Scientist: The binder covers a stretch of helices and the neighbouring strands on a DNA-directed RNA polymerase from an Altiarchaeales archaeon, possibly just one domain of it.

The target sequence is: MEFEFLEKKKGVVEVKFDEKEVAVALSKLLQDSGVDAYWYEPHPLYKDVRLHVEGDDAMADLKKAVTGLDKTWKQFSKELSAKLK

The starting design, a 93-residue minibinder, is: DEEEEEEEEEIEAIKRELRRIEKISPDLAKELRDALDPLDDEDADEEEQQEALRKALKTFDKAVDDFEEVKRRFMEAGEEDERRRRRRRRRRR

This is the structural model for those sequences.
Amino acid sequence: MEFEFLEKKKGVVEVKFDEKEVAVALSKLLQDSGVDAYWYEPHPLYKDVRLHVEGDDAMADLKKAVTGLDKTWKQFSKELSAKLK
Amino acid sequence: DEEEEEEEEEIEAIKRELRRIEKISPDLAKELRDALDPLDDEDADEEEQQEALRKALKTFDKAVDDFEEVKRRFMEAGEEDERRRRRRRRRRR
Repeated sequence: MEFEFLEKKKGVVEVKFDEKEVAVALSKLLQDSGVDAYWYEPHPLYKDVRLHVEGDDAMADLKKAVTGLDKTWKQFSKELSAKLK
Repeated sequence: DEEEEEEEEEIEAIKRELRRIEKISPDLAKELRDALDPLDDEDADEEEQQEALRKALKTFDKAVDDFEEVKRRFMEAGEEDERRRRRRRRRRR
């Protein structure tokens, strides 16, 4: 999976992904925490999915959402592993 | 009876976490639900259920590994900016 920063300022971060899943997940986590964030596809036929984050420290908010997603996924892995013998 | 109740609780815990995954990653949740279908199949034996768990975990570990690289790069982006500021401050003399 590839990404690049299209905008990286204290109050605005925009990231372009080549896959939709992570952009949508991060947008949801940010919105649930009260952060002004959204995702969009400027050209749905291309591999171009964008996450836009605004706030006093958009990069800090984005890093927090990344950590939250990692934690959620690891909890699921833990539940599967507990049942596996 | 206690063993059967523990088994049902473990399956419910997996389903509960899968609903959390679905809210944030619906495509991944669909793949995992499809892989875990044997857990609800009355005809599936223990080996079939264990294989379903292995397949689901393998699918999920790939997503986790892909995401670890994204996480690492986001953290590096913040550290790179700090390094640039330190280098500019070195010219104080």

What is that surface like?

Colleague: The target's last helix presents W73, F76, L80 and L84, bordered by charged residues. Further along, its strand residues F3 and F5 join L62 and V66 in another hydrophobic patch. The binder covers both with three helices. Every structure and outcome we discuss is computed, not measured.

Scientist: The first step is L53D with A56F, in binder helix 3. L53 rests against target K83 and L84, while A56 grazes target L80.

Colleague: The pair is predicted to bind worse, and we keep the start. No reliable binding arrangement emerges. A charge beside leucine could be costly, or the new ring could crowd the interface.

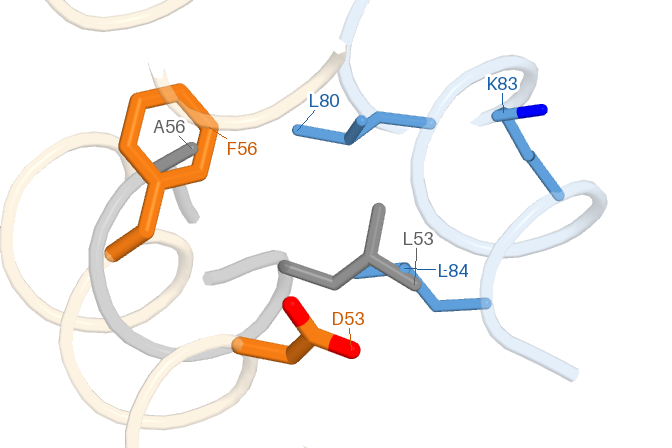
L53D and A56F near target L80, K83 and L84, with old side chains gray, new ones orange and target residues blue. Here and below, any dashes link polar atoms that lie close in one sampled model; a bond that most other predictions lack is treated as absent in the text.

Scientist: What about I21A with F67Y? I21, in helix 1, touches target F76. F67, in helix 3, sits among target V22, V66, L69, D70 and W73.

Colleague: This is expected to be a weaker binder, and its placement is uncertain. Alanine may leave a cavity, and tyrosine may bury a hydroxyl without a partner.

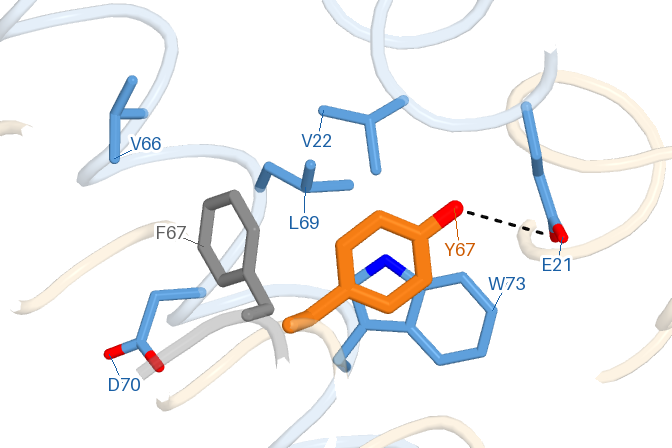
F67Y with target V22, V66, L69, D70 and W73.

Scientist: Take A13L with E68N. A13 just reaches target E79. E68 forms a salt bridge with target K74 but lies near the like-charged D70.

Colleague: It is predicted to bind about as well, so the start stays. L13 leans on target E79, and N68 only brushes target D70. Losing an attraction and a repulsion together may even out.

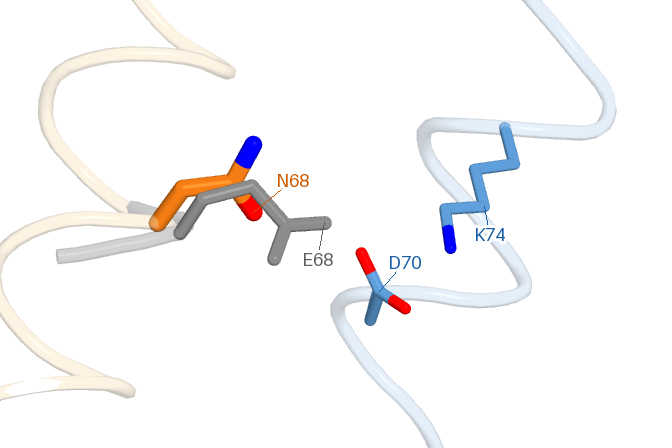
E68N beside target D70 and K74.

Scientist: And K23Y with I24L, at the end of helix 1? K23 hardly meets target K28, while I24 contacts target A25, K28, L29, L69 and T72.

Colleague: This is expected to be a stronger binder and becomes the best design so far. Y23 lies against target K28 and D32, hydrogen bonding to D32 and, through backbone, to K28. L24 settles against target L29, T72 and W73. Replacing a lysine near another lysine with a hydrogen-bonding ring plausibly helps, though the swaps share the credit.

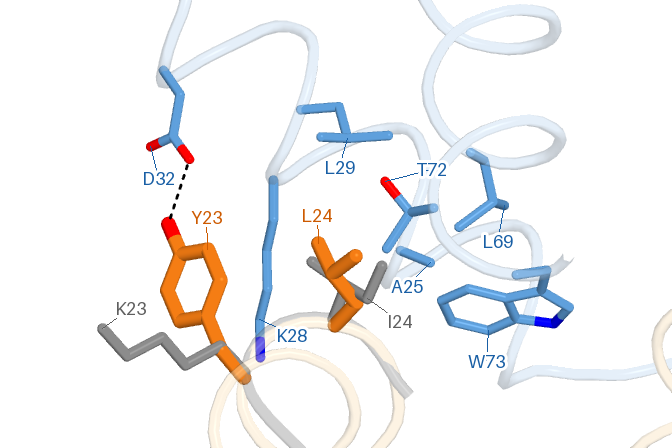
K23Y and I24L with target K28, L29, D32, T72 and W73.

Scientist: From that design, what does L28M do? L28, in helix 2, touches target W73.

Colleague: Predicted binding is essentially unchanged, and leucine stays. Methionine keeps the same contact, so either flexible or branched hydrophobic chains seem to serve.

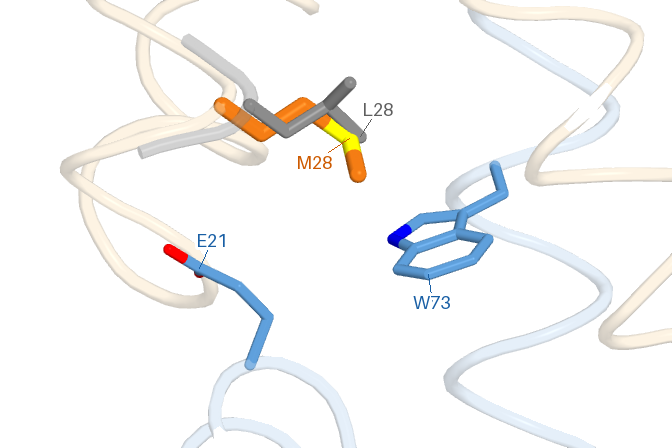
L28M near target E21 and W73.

Scientist: How about L24E with L57F? L24 meets target L29, T72 and W73. L57, in helix 3, meets target S77, L80 and S81.

Colleague: The variant is predicted to bind worse and is dropped. E24 loses target W73 and sits by L29, L69 and T72, a largely greasy setting for a charge. F57 shifts to target L80 and L84. Either swap could be responsible.

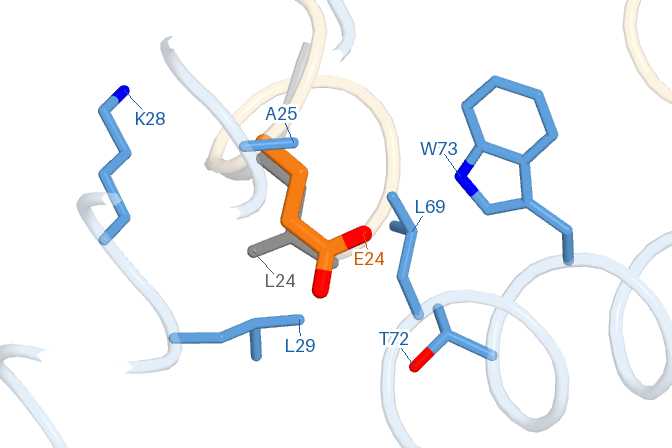
L24E among target L29, L69, T72 and W73.

Scientist: Consider D27T with R73K. D27, in helix 2, lies against the like-charged target E21. R73, in helix 3, touches target F3 and pairs with E2.

Colleague: It is expected to be a comparable binder, so neither is kept. K73 preserves both interactions, as another long, positive side chain might. T27 still touches target E21, and removing that repulsion brings no evident gain.

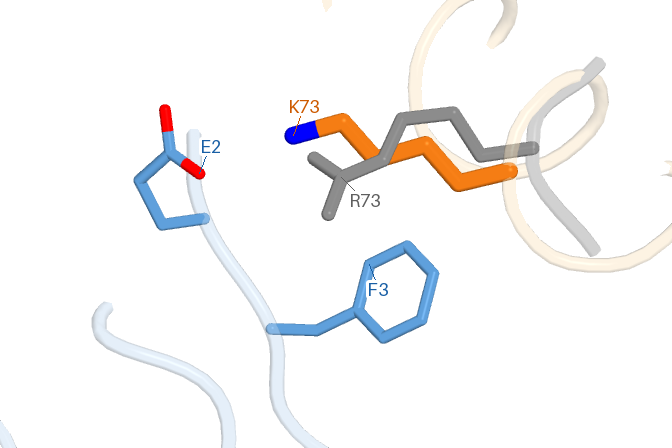
R73K with target E2 and F3.

Scientist: What of E46V with L53I? E46, early in helix 3, forms a salt bridge with target K85. L53 contacts target K83 and L84.

Colleague: Binding is predicted to stay level, and we keep neither. V46 only skims target K85, while I53 meets target L80 and L84. The salt bridge looks dispensable, and position 53 stays suitably hydrophobic.

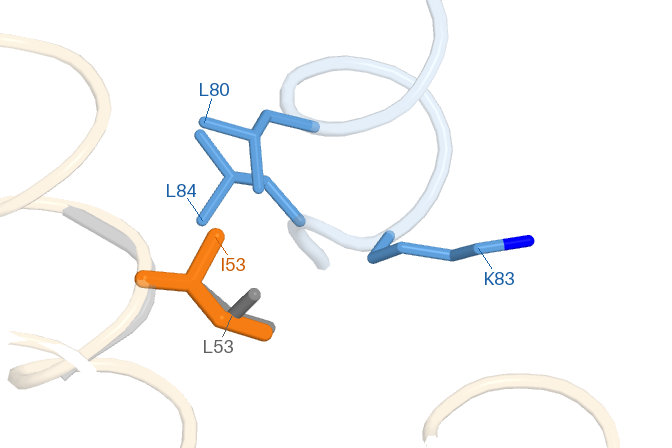
L53I beside target L80, K83 and L84.

Scientist: Now L28M comes with D66S. L28 touches target W73, and D66, in helix 3, has faint contact with target M1.

Colleague: Again it is predicted to bind similarly and is set aside. M28 reaches target E21 as well as W73, and S66 has no lasting partner. Aspartate was probably contributing little.

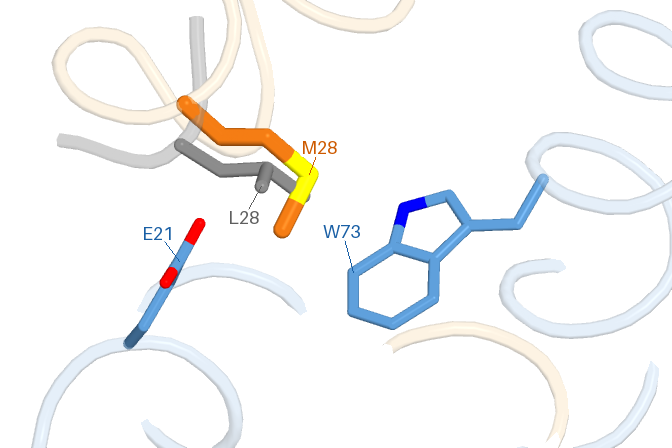
L28M with target E21 and W73.

Scientist: Then I14D with Y23W? I14, in helix 1, rests on target L80 and K83. Y23 contacts target K28 and D32, hydrogen bonding to both.

Colleague: That is expected to be a weaker binder, so both are discarded. D14 loses target L80 and scarcely reaches K83. W23 keeps its other contacts but loses the hydrogen bond to target D32. Either loss could matter.

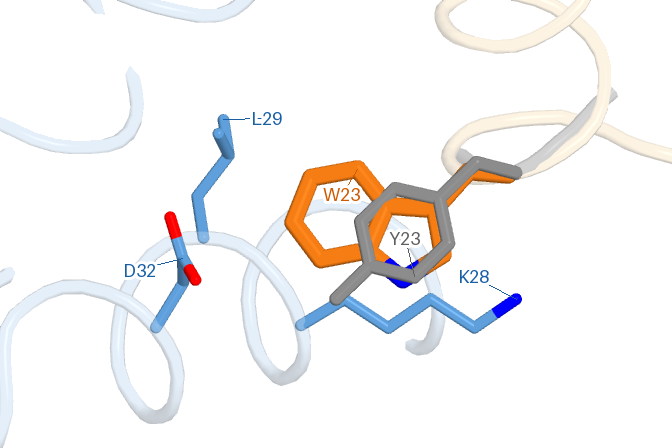
Y23W with target K28, L29 and D32.

Scientist: What happens with E10P and E79D? E10, in helix 1, forms a salt bridge with target K83. The binder's E79, in helix 3, grazes target K63.

Colleague: It is predicted to bind much as before and is not carried forward. P10 still touches target K83, and D79 has no stable contact. Proline can disrupt a helix, but neither that nor the lost salt bridge shows a net cost.

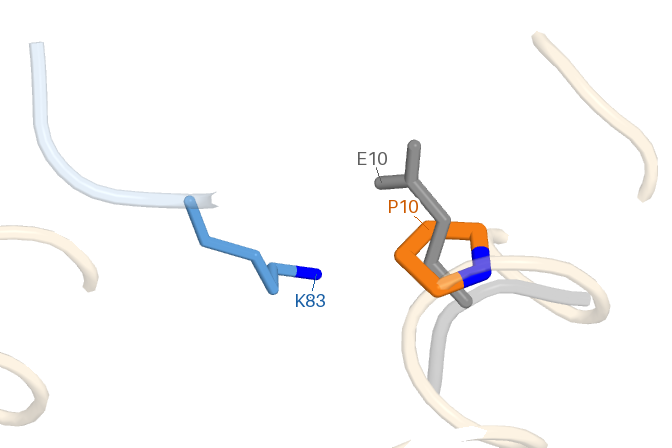
E10P beside target K83.

Scientist: And A56V with F60L, in helix 3? A56 is just within reach of target L80. F60 lies against target W73, F76 and S77.

Colleague: This one is predicted to bind worse, and we drop it. V56 gains firmer contact with target L80, but L60 loses target W73. The aromatic ring may be needed to span that patch, or extra bulk at 56 may be unwelcome, which would also fit A56F.

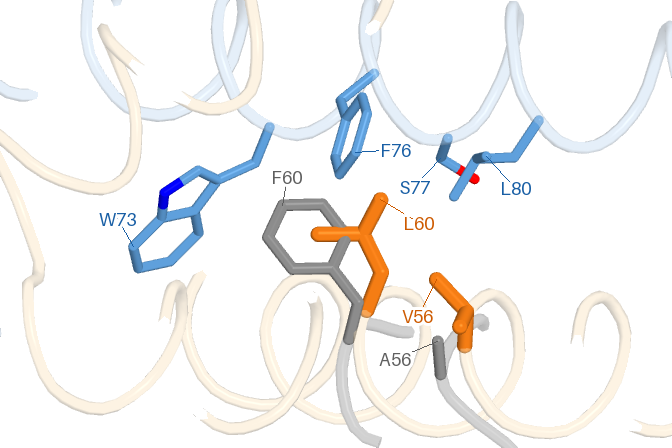
F60L and A56V with target W73, F76, S77 and L80.

Scientist: Take E46P with F74R. E46 pairs with target K85. F74, in helix 3, sits among target F3, F5, V15, F17, L62 and V66.

Colleague: It is expected to be a far weaker binder and is rejected. No dependable arrangement is found. Putting a charge into that hydrophobic pocket is a likely cause, though proline may also disturb the helix.

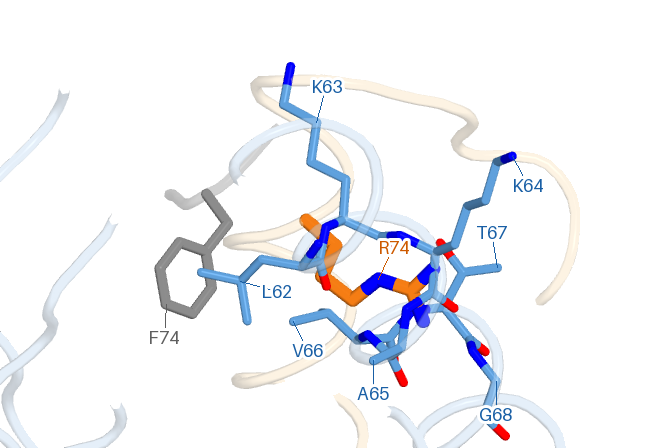
F74R laid onto the earlier design's pose, near target L62, K63 and V66.

Scientist: What about D81Y alone? D81, further along helix 3, forms a salt bridge with target K8.

Colleague: Predicted binding hardly moves, so aspartate stays. Y81 touches target K9 and M59 and hydrogen bonds to the backbone of K10. These contacts may simply offset the lost charge pair.

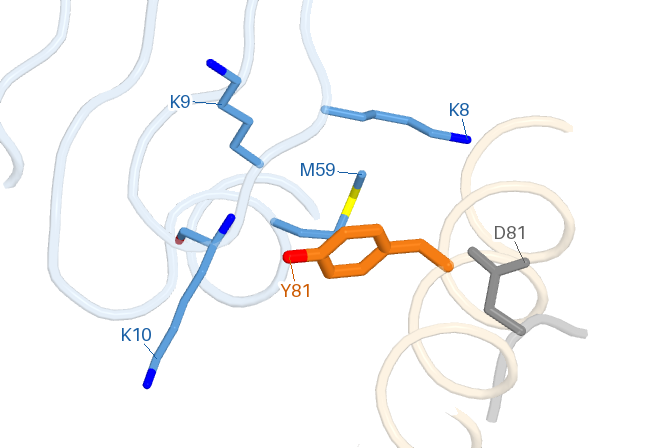
D81Y with target K8, K9, K10 and M59.

Scientist: How about I14E with M75E? I14 contacts target L80 and K83, and M75, in helix 3, lies along target K63.

Colleague: The pair is predicted to bind worse and is left behind. E14 gains a salt bridge with target K83 but loses L80, while E75 finds no steady partner. Together with I14D, this suggests position 14 prefers a hydrophobic side chain, although neither swap appears alone.

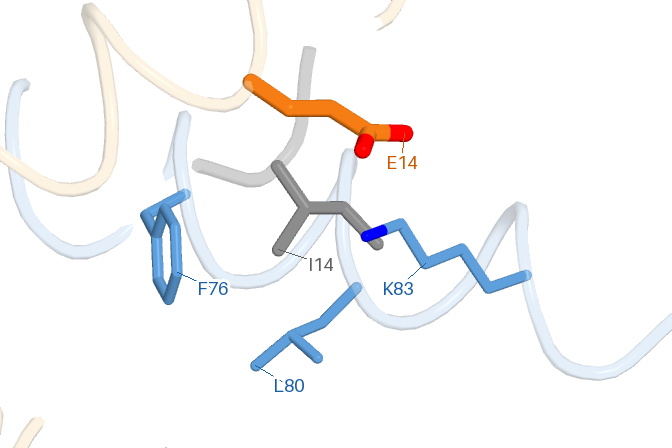
I14E near target F76, L80 and K83.

Scientist: Consider S25A with F74L. S25, in the loop after helix 1, touches target W73 and hydrogen bonds to E21. F74 occupies the pocket between the target's strands and its L62 and V66.

Colleague: It is expected to be a stronger binder and is now the best design so far. A25 keeps target W73 without the hydrogen bond. L74 retains target F3, F5 and V66, and binder R73 gains a hydrogen bond to the backbone of target F3. A smaller hydrophobic residue may seat the helix more comfortably, but alanine could contribute too.

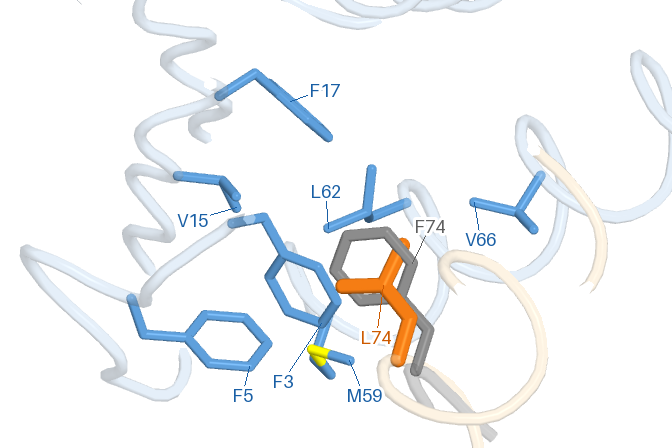
F74L among target F3, F5, F17, L62 and V66.

Scientist: On that background, what of E10Q with E17T, in helix 1? E10 pairs with target K83, and E17 lies against target Q75 and F76.

Colleague: This is predicted to bind better, and both swaps are kept. Q10 only brushes target A82 and K83. T17 holds on to target F76 and hydrogen bonds to E79, while binder I14 now reaches target F76. A neutral hydroxyl plausibly suits that acidic neighbour better than glutamate, though its effect is not isolated.

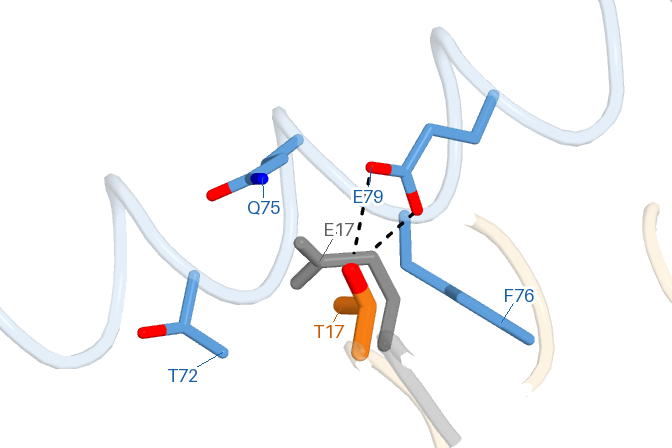
E17T with target Q75, F76 and E79.

Scientist: And L74V by itself? In the best design so far, L74 touches target F3, F5, L62 and V66.

Colleague: The result is expected to be a stronger binder, so valine is carried forward. V74 gives up target F5, keeps the others and adds M59 and K63. This gain belongs to one swap. A compact hydrophobic side chain may fit more snugly against the target helix.

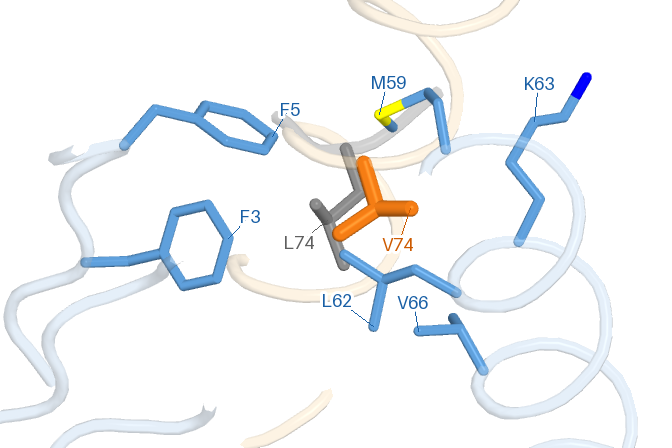
L74V with target F3, M59, L62, K63 and V66.

Scientist: What about Q50N with R73N? Q50, in helix 3, touches target L84 and K85 and hydrogen bonds to the backbone of K83 and K85. R73 touches target F3 and bonds to its backbone.

Colleague: It is predicted to bind about equally well, and neither swap is kept. N50 still meets target L84 and N73 meets target F3, but the shorter side chains lose those hydrogen bonds. The contacts do not explain why that costs so little.

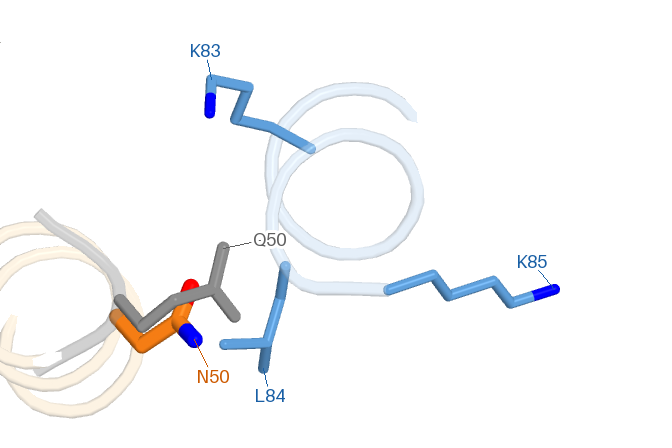
Q50N beside target K83, L84 and K85.

Scientist: Which design is best overall?

Colleague: The one carrying E10Q, E17T, K23Y, I24L, S25A and F74V. It is predicted to bind far better than the start, with a confidently modelled interface.

Its sequence is: DEEEEEEEEQIEAIKRTLRRIEYLAPDLAKELRDALDPLDDEDADEEEQQEALRKALKTFDKAVDDFEEVKRRVMEAGEEDERRRRRRRRRRR

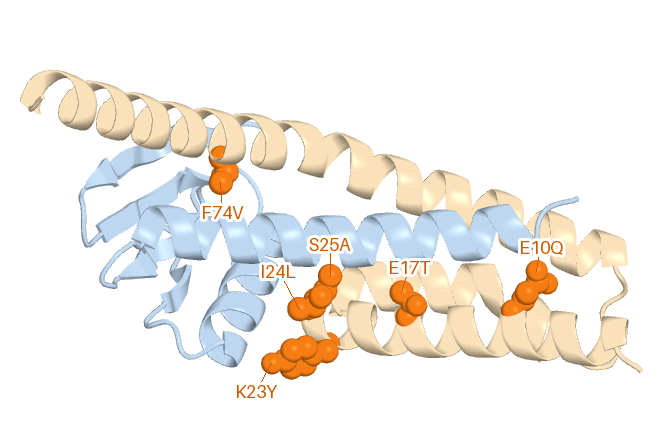
The final complex, with the target pale blue, the binder pale orange and the side chains that differ from the start as orange spheres.

Scientist: So what does this target want from a binder?

Colleague: The predictions favor a hydrophobic core over the target's W73, F76, L80 and L84. Binder I14, I21, L53 and L57 supply aliphatic side chains, F60 and F67 supply rings, and A56 stays small. The pocket by target F3, L62 and V66 favors a compact hydrophobic residue at binder position 74, with valine preferred over leucine.

Around that core, they favor binder Y23 hydrogen bonding to target D32, L24 against target L29, A25 by target W73, and T17 bonding to target E79, with a neutral Q10. These all arrive in pairs, so their individual contributions are uncertain. The salt bridges from binder positions 10, 46, 68 and 81 appear replaceable.

The predictions argue against charges at binder positions 14, 24, 53 and 74, against shrinking 21 or 60, and against enlarging 56, 57 or 67. Those warnings also come from paired swaps, but together they favor keeping the core hydrophobic and closely fitted, with polar groups at its edge.